# Reading a Modelled Interface: A Binder for 5-Hydroxyisourate Hydrolase 2

The target is 5-hydroxyisourate hydrolase 2.

Target sequence: MSKSGRLTTHVLDTALGRPAHGLKIDLYRLEGDARHLIRTVHTNSDGRVDGPLMEGAGFATGTYELVFHAGDYFRSAGVKLPDPAFLELVPLRFGIADADSHYHVPLLLSPYGYSTYRGS

Starting design: ERPLTAEEREALERTADLLKEWFREDGVSKEERREIVRNAINVRRLYGVNAEAVAEVFRDVLQ

The predicted pose of the binder on its target:
Amino acid sequence: MSKSGRLTTHVLDTALGRPAHGLKIDLYRLEGDARHLIRTVHTNSDGRVDGPLMEGAGFATGTYELVFHAGDYFRSAGVKLPDPAFLELVPLRFGIADADSHYHVPLLLSPYGYSTYRGS
Amino acid sequence: ERPLTAEEREALERTADLLKEWFREDGVSKEERREIVRNAINVRRLYGVNAEAVAEVFRDVLQ
């Protein structure tokens, strides 16, 4: 059996028109009322994470949440934001129902709006 | 509504180019592309920017 699922992401800064470099992302697994931190990463120069966020034995069905640190990113990129920022943190809660599938969950991000989709 | 500044237009054009690339690579359907582009236009309307000017830059993303 060589099949395994994985979780990946990709962040585009739609305000400045570039991949979001150095953006902090926290990945959590949700169980009941609890939220368990799996890892924290930063995007690379292509706006991706080096390696999958989850793969192999660590990839399992369940409810997850990615928390993107948008406010810190835009401030470090030189964008003036209000205080508090409209989007300081962007949480994306999603389900993984198929442990053999690739879940690509990118974020298209600006200071006042965002979009996501499930890619392939 | 106001026109795009030169800096805003350049950033928007870069965004459009990257969206075309990402949508193609990720297999994003034309219907999903329309929804995403609509959101991107709406975000910029909050800044008072002319929506038709923004939509024109994004026209090729929807093809």

Every structure and every effect on binding described here is computed by a prediction model, a reasonable guess at best, and none has been measured in the laboratory.

## W22S, F23Y and Y47V

The starting design serves as the first working design. This variant changes two neighbours on the binder's helix 1, W22 and F23, and one residue on helix 2, Y47. It ranks far lower, and the working design stays as it was.

In the working design, binder W22 lies against target H10, V11, L12 and L108. Binder F23 rests on target L108 and Y117, and binder Y47 on target Y112. The model cannot place the variant's three new side chains with confidence, so there are no replacement contacts to compare. A likely reason is the loss of nonpolar surface, since serine is small and polar where tryptophan was large and greasy. The three substitutions came together, so none can be blamed alone.

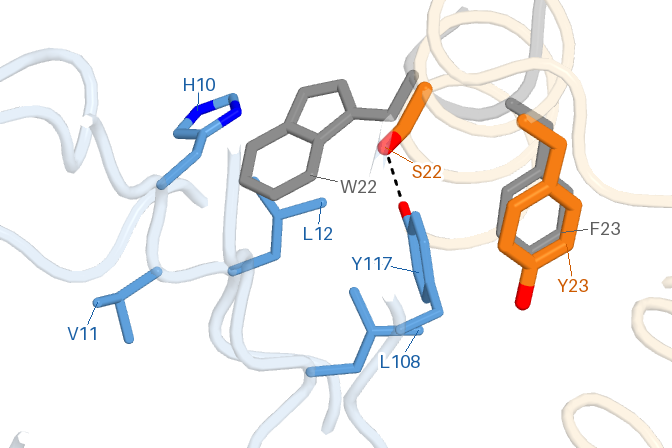
Close-up of W22S and F23Y, with the old side chains in gray, the new ones in orange, and target residues H10, V11, L12, L108 and Y117 in blue. Dashes in these pictures mark polar contacts in a single prediction; the discussion ignores those that don't recur across predictions.

## A40I

A single substitution on helix 2 of the binder replaces a small alanine with a bulkier, more hydrophobic isoleucine. The variant ranks higher and becomes the new working design, so I40 is carried forward.

The contacts do not explain this gain. Neither A40 nor I40 holds a steady contact with the target, and the one recorded change nearby is a small loss: binder V43 no longer rests against target G113. The larger side chain may act within the binder itself, but that is only a guess.

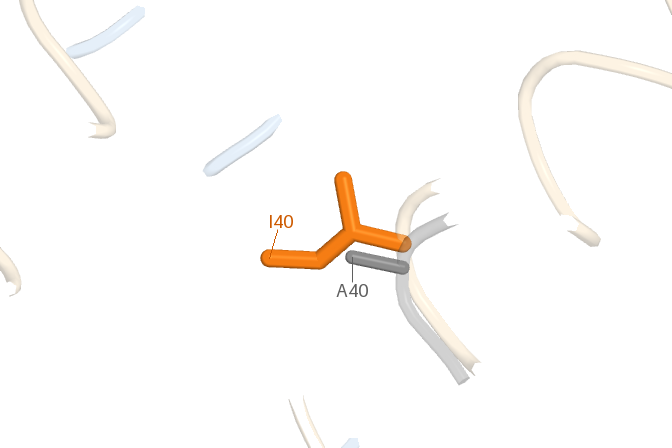
Close-up of A40I, where no target residue is close enough to be drawn.

## L18E, W22A and E25K

All three substitutions fall on the binder's helix 1. Together they are predicted to weaken binding, and the working design is kept.

Binder L18 had packed against target L12 and R18; E18 touches target L12 and P19 instead. At position 22 the change is starker, because alanine only grazes target L12 and Y117 where tryptophan had covered H10, V11, L12 and L108. Binder E25 had formed a salt bridge with target R48, and K25 puts a second positive charge near that arginine. Binder L19 also loses its contact with target L12, and the backbone hydrogen bonds between binder D26 and target S120 disappear. Lost hydrophobic contact and charge repulsion probably both contribute, in proportions this variant cannot reveal.

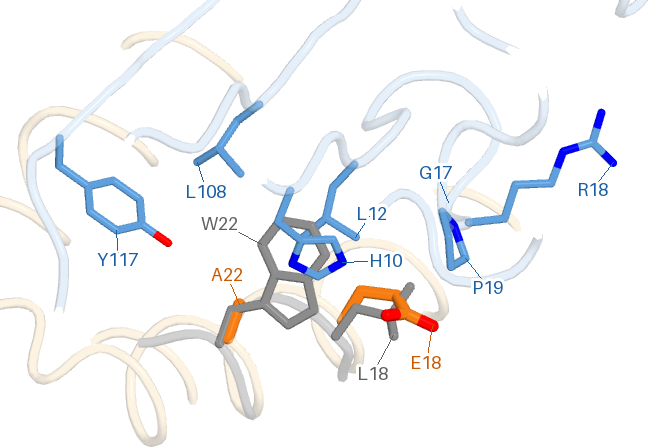
Close-up of W22A and L18E, with target residues H10, L12, G17, R18, P19, L108 and Y117.

## E1R, L46I and D60E

Here the substitutions are scattered: E1 in the loop at the start of the binder, L46 on helix 2, and D60 on helix 3. The variant scores about level with the working design, which is retained.

Positions 1 and 60 hold no steady contact with the target before or after, so little would be expected of them. Binder L46 rests against target Y112, and I46 does the same. Isoleucine has the same size and greasy character as leucine, which probably explains why the exchange is tolerated here. Binder I36 loses its contact with target L108, without visible cost to the ranking.

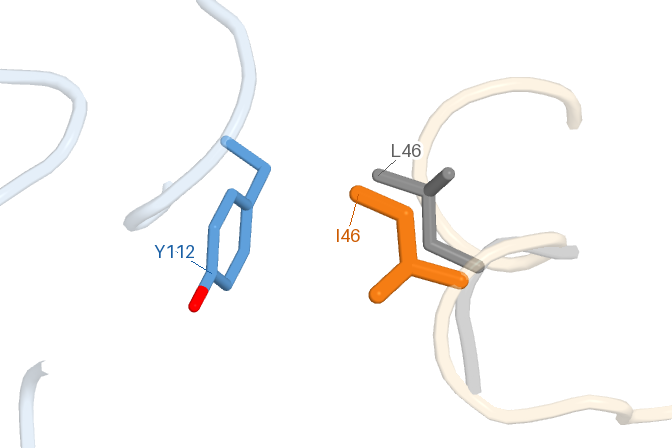
Close-up of L46I, with target residue Y112.

## W22M

Helix 1 of the binder is tested again at position 22, this time with one substitution that trades an aromatic side chain for a long, flexible, hydrophobic one. There is essentially no change in rank, and W22 stays in the working design.

M22 keeps the contacts with target H10, L12 and L108. It gives up V11 and picks up P106. Because this substitution stands alone, it is informative: the patch seems to ask for a large nonpolar side chain, and not necessarily for an aromatic ring.

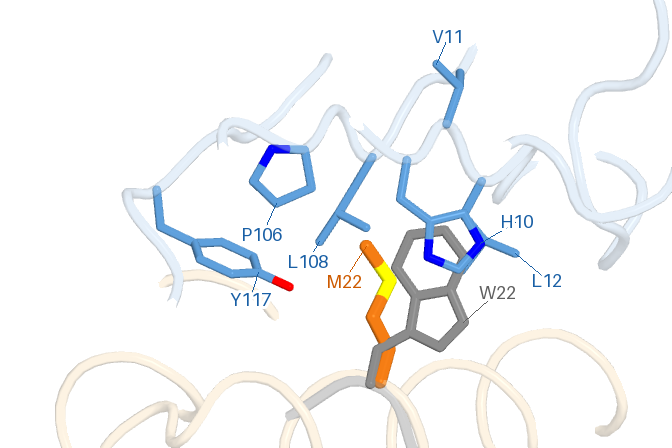
Close-up of W22M, with target residues H10, V11, L12, P106, L108 and Y117.

## L18E, D26E and I36H

This variant combines two substitutions on the binder's helix 1 with one on helix 2. It ranks far lower, and the working design is unchanged.

As before, E18 swaps contact with target R18 for contact with P19 while still touching L12. Binder D26 had bonded to target Y117, packed on Y117 and G119, and made backbone hydrogen bonds with S120. E26 still bonds to Y117 and adds a bond to H104, but it leaves G119 and keeps only part of the backbone pairing with S120. H36 remains against target L108, S115 and Y117, and gains T116 and a hydrogen bond to S115. The salt bridge from binder E25 to target R48 is lost.

New hydrogen bonds, then, do not rescue this variant. Placing polar groups where L18 and I36 had offered greasy surface may be the cost, though the three effects cannot be separated.

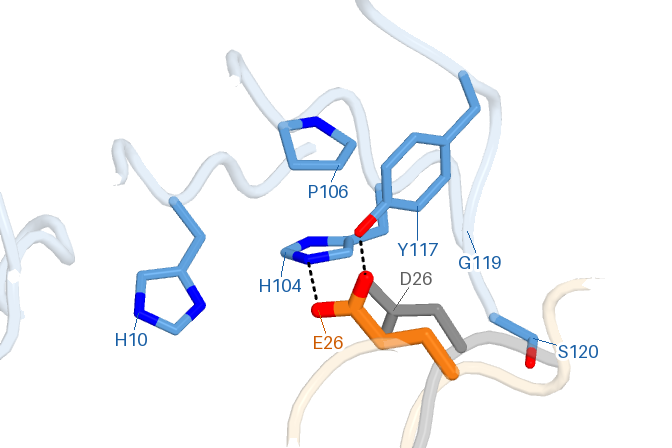
Close-up of D26E, with target residues H10, H104, P106, Y117, G119 and S120.

## L19N

One substitution on helix 1 replaces a hydrophobic leucine with a polar asparagine of similar size. By the score the variant is inferior, and L19 remains.

Binder L19 packs against target L12 and L108, two leucines. N19 merely grazes both, and binder D26 also loses its contact with target G119. With a single substitution the inference is fairly direct: a polar amide is a poor partner for a pair of greasy side chains.

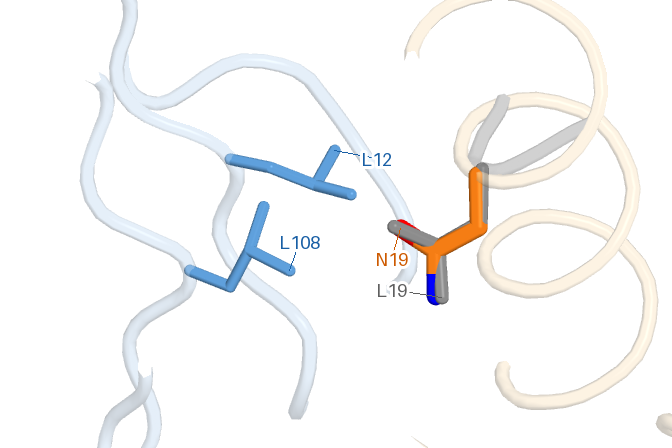
Close-up of L19N, with target residues L12 and L108.

## R14K

Arginine gives way to lysine at position 14 on the binder's helix 1, so the positive charge is preserved. The variant ranks about the same, and the working design keeps R14.

The R14 side chain hydrogen-bonds to the backbone of target L16 and G17 and also rests on G17. K14 retains only the packing on G17. Binder D26 loses its contact with target G119 as well. That the rank holds suggests these hydrogen bonds contribute little to the prediction.

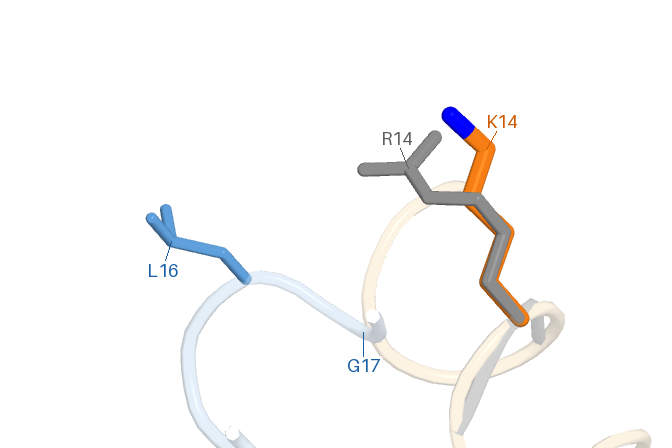
Close-up of R14K, with target residues L16 and G17.

## E25N

On helix 1, the negatively charged E25 becomes a neutral asparagine. The predicted effect is negligible, and the working design carries on with E25.

Binder E25 forms a salt bridge with target R48, whereas N25 has no steady contact with the target at all. Losing an ion pair might look serious, yet the ranking barely registers it. One possible reading is that the bridge is worth little in this model; an uncharged residue at least brings no repulsion towards R48.

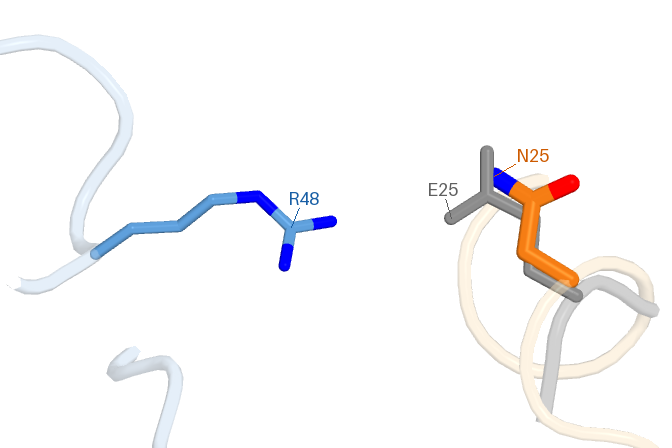
Close-up of E25N, with target residue R48.

## D26E, N39G and L46F

The first of these substitutions sits on the binder's helix 1 and the other two on helix 2. Their combination ranks lower, so the working design does not change.

E26 bonds to target H104 and Y117 and here keeps the backbone hydrogen bonds with S120, though contact with G119 is gone. Binder N39 had only brushed target Y114 and S115, and G39, with no side chain, reaches neither steadily. F46 loses the contact that L46 made with target Y112. Elsewhere, binder F23 lets go of target L108, and binder I36 lets go of L108 and S115. The shrinking hydrophobic contact is a plausible cause, but it cannot be pinned on one substitution.

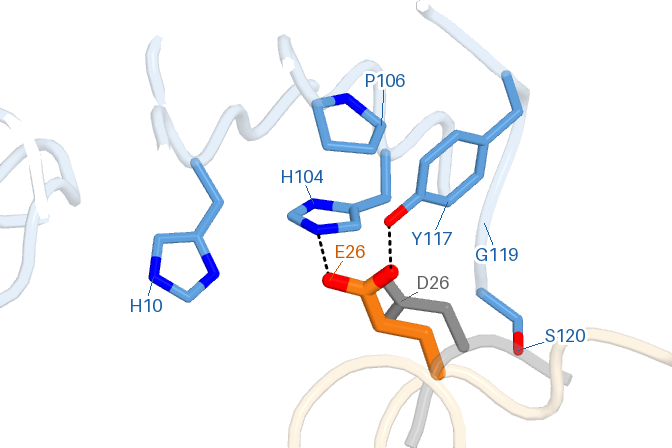
Close-up of D26E, with target residues H10, H104, P106, Y117, G119 and S120.

## A11I, R14S and G27S

Two substitutions lie on the binder's helix 1, and the third, G27S, in the loop that follows. This variant is superior by the score. It becomes the working design, so I11, S14 and S27 join I40.

Both A11 and I11 pack against target L16, and isoleucine offers more nonpolar surface for that contact. S14 keeps a side-chain hydrogen bond to the backbone of target G17 and still rests on that glycine, though it gives up the bond to L16. At position 27, glycine and serine alike just touch target S120. Binder R44 gains a hydrogen bond to the backbone of target A15, while binder T15 loses its bond to the backbone of T14. The larger hydrophobic residue facing L16 may well help, but the trio was tested as a unit and the credit has to be shared.

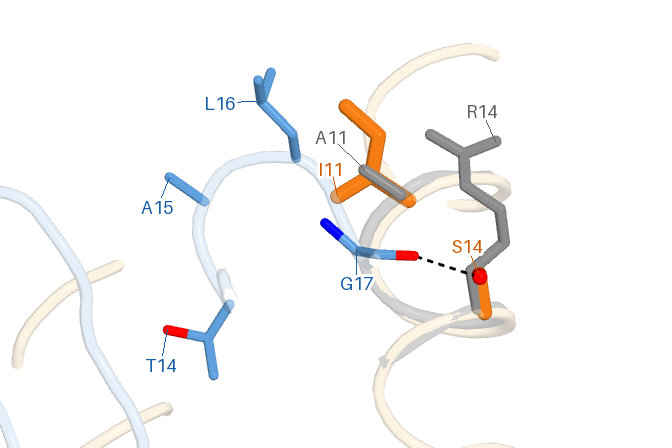
Close-up of A11I and R14S, with target residues T14, A15, L16 and G17.

## I11A, R44Y and L46I

This variant returns position 11 on helix 1 to alanine and alters two helix 2 residues of the binder. It is predicted to weaken binding, and the working design stands.

A11 still touches target L16, with less side chain to do so. The R44 side chain had hydrogen-bonded to the backbone of target T14 and A15; Y44 only skims those residues. I46 rests on target Y112 just as L46 did. Binder T15 recovers its bond to the backbone of target T14, which is evidently not enough to compensate. The lost bonds at position 44 and the smaller residue at 11 are both reasonable suspects.

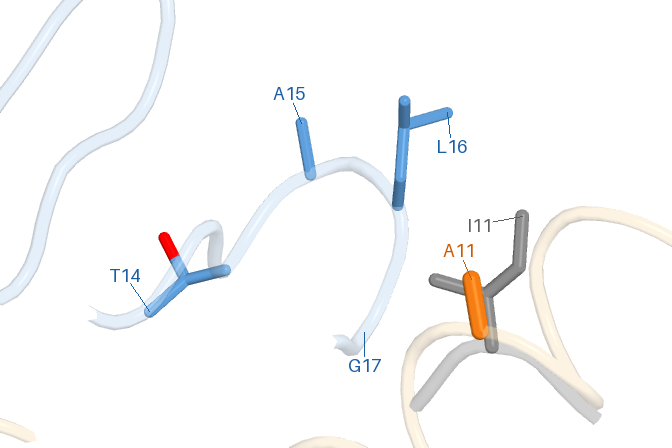
Close-up of I11A, with target residues T14, A15, L16 and G17.

## E10G

E10, on helix 1 of the binder, is replaced by glycine. The variant ranks level with the working design, which is kept.

Neither residue has a steady contact with the target, which fits the flat result. The one noted change is next door in space: binder S14 loses its hydrogen bond to the backbone of target G17. As with R14K, losing a polar contact at position 14 leaves the ranking about where it was.

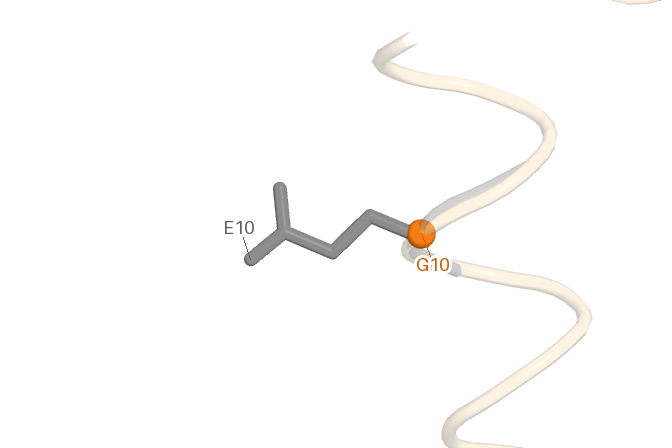
Close-up of E10G, where no target residue is close enough to be drawn.

## L46Y

A lone substitution on helix 2 exchanges leucine for a larger aromatic residue that carries a hydroxyl group. The variant ranks lower, and L46 is retained.

On paper, the contact survives: both L46 and Y46 lie against target Y112. The contact list therefore does not explain the drop. Tyrosine's extra bulk or polarity may suit this spot less well, but nothing recorded settles the matter.

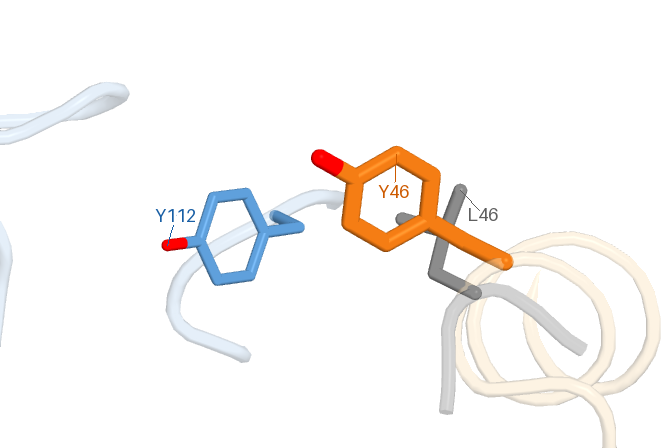
Close-up of L46Y, with target residue Y112.

## W22R

Position 22 on the binder's helix 1 now receives a long, positively charged side chain. By the score this single substitution is far inferior, and W22 stays.

R22 gains a hydrogen bond to target H10 and still touches H10 and L12, but contact with target V11 and L108 is gone. Its charge also sits close to that of target R48. Binder L18 and L19 both lose their packing on target L12. The probable reason is a charged group in a greasy patch, made worse by a like charge nearby.

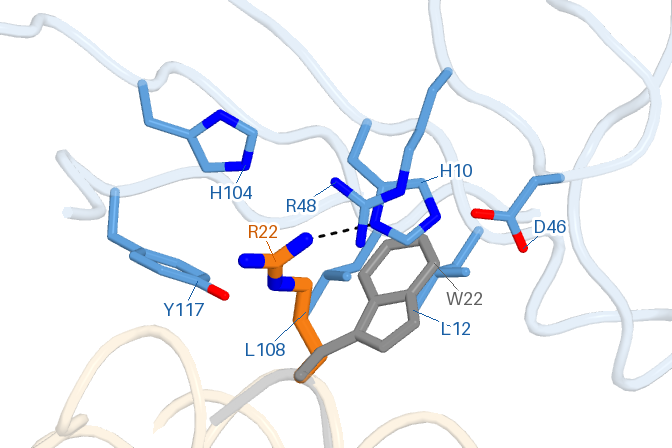
Close-up of W22R, with target residues H10, L12, D46, R48, H104, L108 and Y117.

## D26M, E32L and N39R

One substitution falls on helix 1 of the binder and two on helix 2. The result ranks far lower, and the working design is untouched.

M26 cannot replace the hydrogen bond from D26 to target Y117; it packs on H104 and Y117 instead and leaves G119. L32 rests on target Y117, which E32 had only brushed. R39 hydrogen-bonds to target S115, where N39 had made slight contact with G113, Y114 and S115. Binder L18 gains target P19, but F23 loses L108, I36 loses S115, and R44 loses its bond to the backbone of A15. Removing the acid at position 26 may matter, though the three substitutions remain entangled.

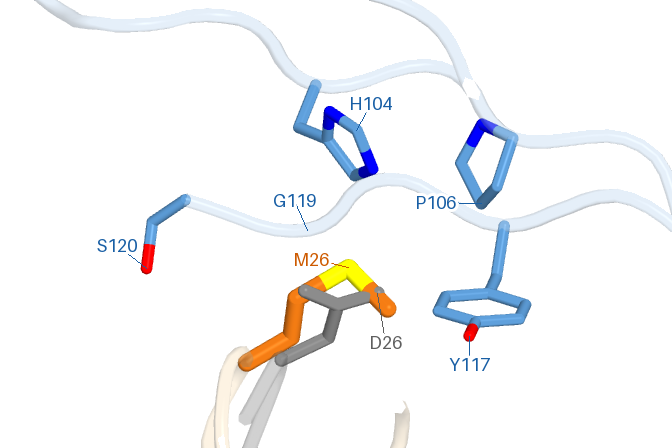
Close-up of D26M, with target residues H104, P106, Y117, G119 and S120.

## L19F, E25D and V28K

These substitutions affect helix 1 of the binder and, at V28, the loop after it. The variant ranks far lower, and the working design is retained.

Binder L19 packs on target L12 and L108, E25 pairs with R48, and V28 rests on Y117. None of the three replacements is placed with confidence, so the new contacts cannot be read. A charged lysine in place of a greasy valine is one possible problem, and a bulkier ring at position 19 is another.

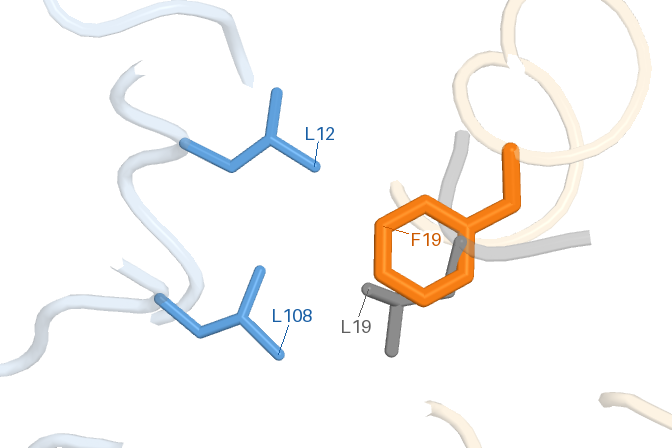
Close-up of L19F, with target residues L12 and L108.

## I11V, F23L and L46K

Two hydrophobic residues on the binder's helix 1 are trimmed, and L46 on helix 2 becomes a charged lysine. The variant is predicted to weaken binding, so the working design holds.

V11 still packs on target L16. L23 keeps target Y117 but loses L108, and K46 barely reaches Y112. Binder W22 trades L108 for P19, while D26 gains a hydrogen bond to H104. Binder I36 loses S115, and R44 loses its bond to the backbone of A15. Reduced nonpolar contact is the likeliest common thread, with no way to apportion it.

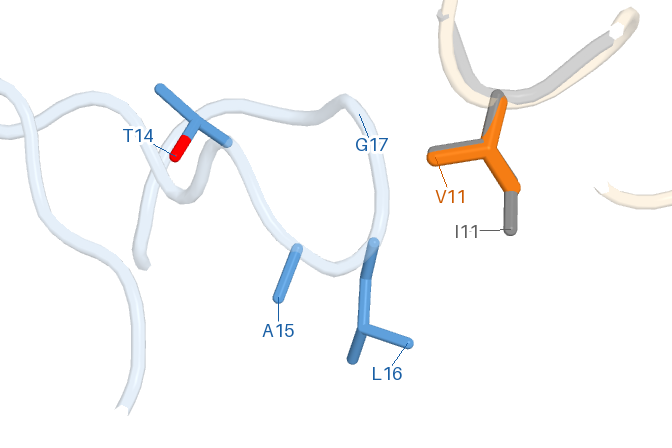
Close-up of I11V, with target residues T14, A15, L16 and G17.

## The best design

The best design is the working design that contains A11I, R14S, G27S and A40I. It ranks far higher than the starting design, and its interface is modelled with confidence.

Final design: ERPLTAEEREILESTADLLKEWFREDSVSKEERREIVRNIINVRRLYGVNAEAVAEVFRDVLQ

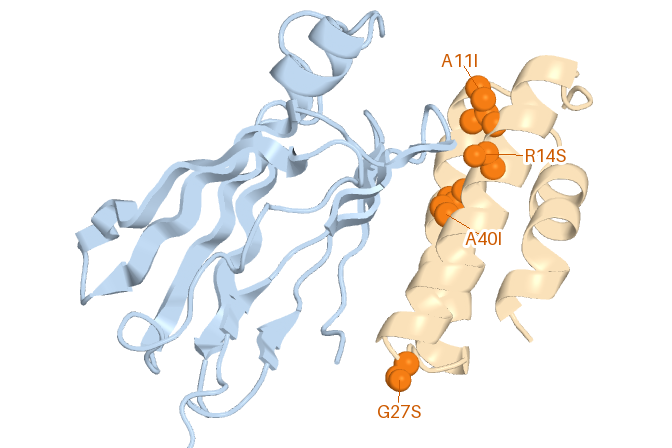
The whole final complex, with the target in pale blue, the binder in pale orange, and the side chains that differ from the start as orange spheres.

## What this target wants from a binder

The predictions favor a greasy face on the binder's helix 1. Position 22 carries much of it, against target H10, L12 and L108. Tryptophan and methionine rank alike there, while arginine alone is far worse, and serine and alanine appear only in losing combinations. Position 19 wants leucine against target L12 and L108; asparagine is worse by itself. Leucine at 18 and phenylalanine at 23 look worth keeping, though their replacements were tested only in company.

At position 11, isoleucine against target L16 is the best choice seen, again with shared credit. Position 14 is forgiving, as lysine matches arginine and serine belongs to the best design.

Near target Y117, aspartate at 26 is favored over glutamate or methionine, with the doubt that neither was tested alone. On helix 2, leucine at 46 suits target Y112: tyrosine alone is worse, and isoleucine gives mixed results in combinations. Arginine at 44, bonding to the backbone of target T14 and A15, also seems worth keeping. Isoleucine at 40 helps by itself, for reasons the contacts do not show.

What to avoid is polar or charged groups in the patch around target L12 and L108, and positive charge near target R48. The salt bridge to R48 appears optional, since asparagine at 25 ranks about the same as glutamate.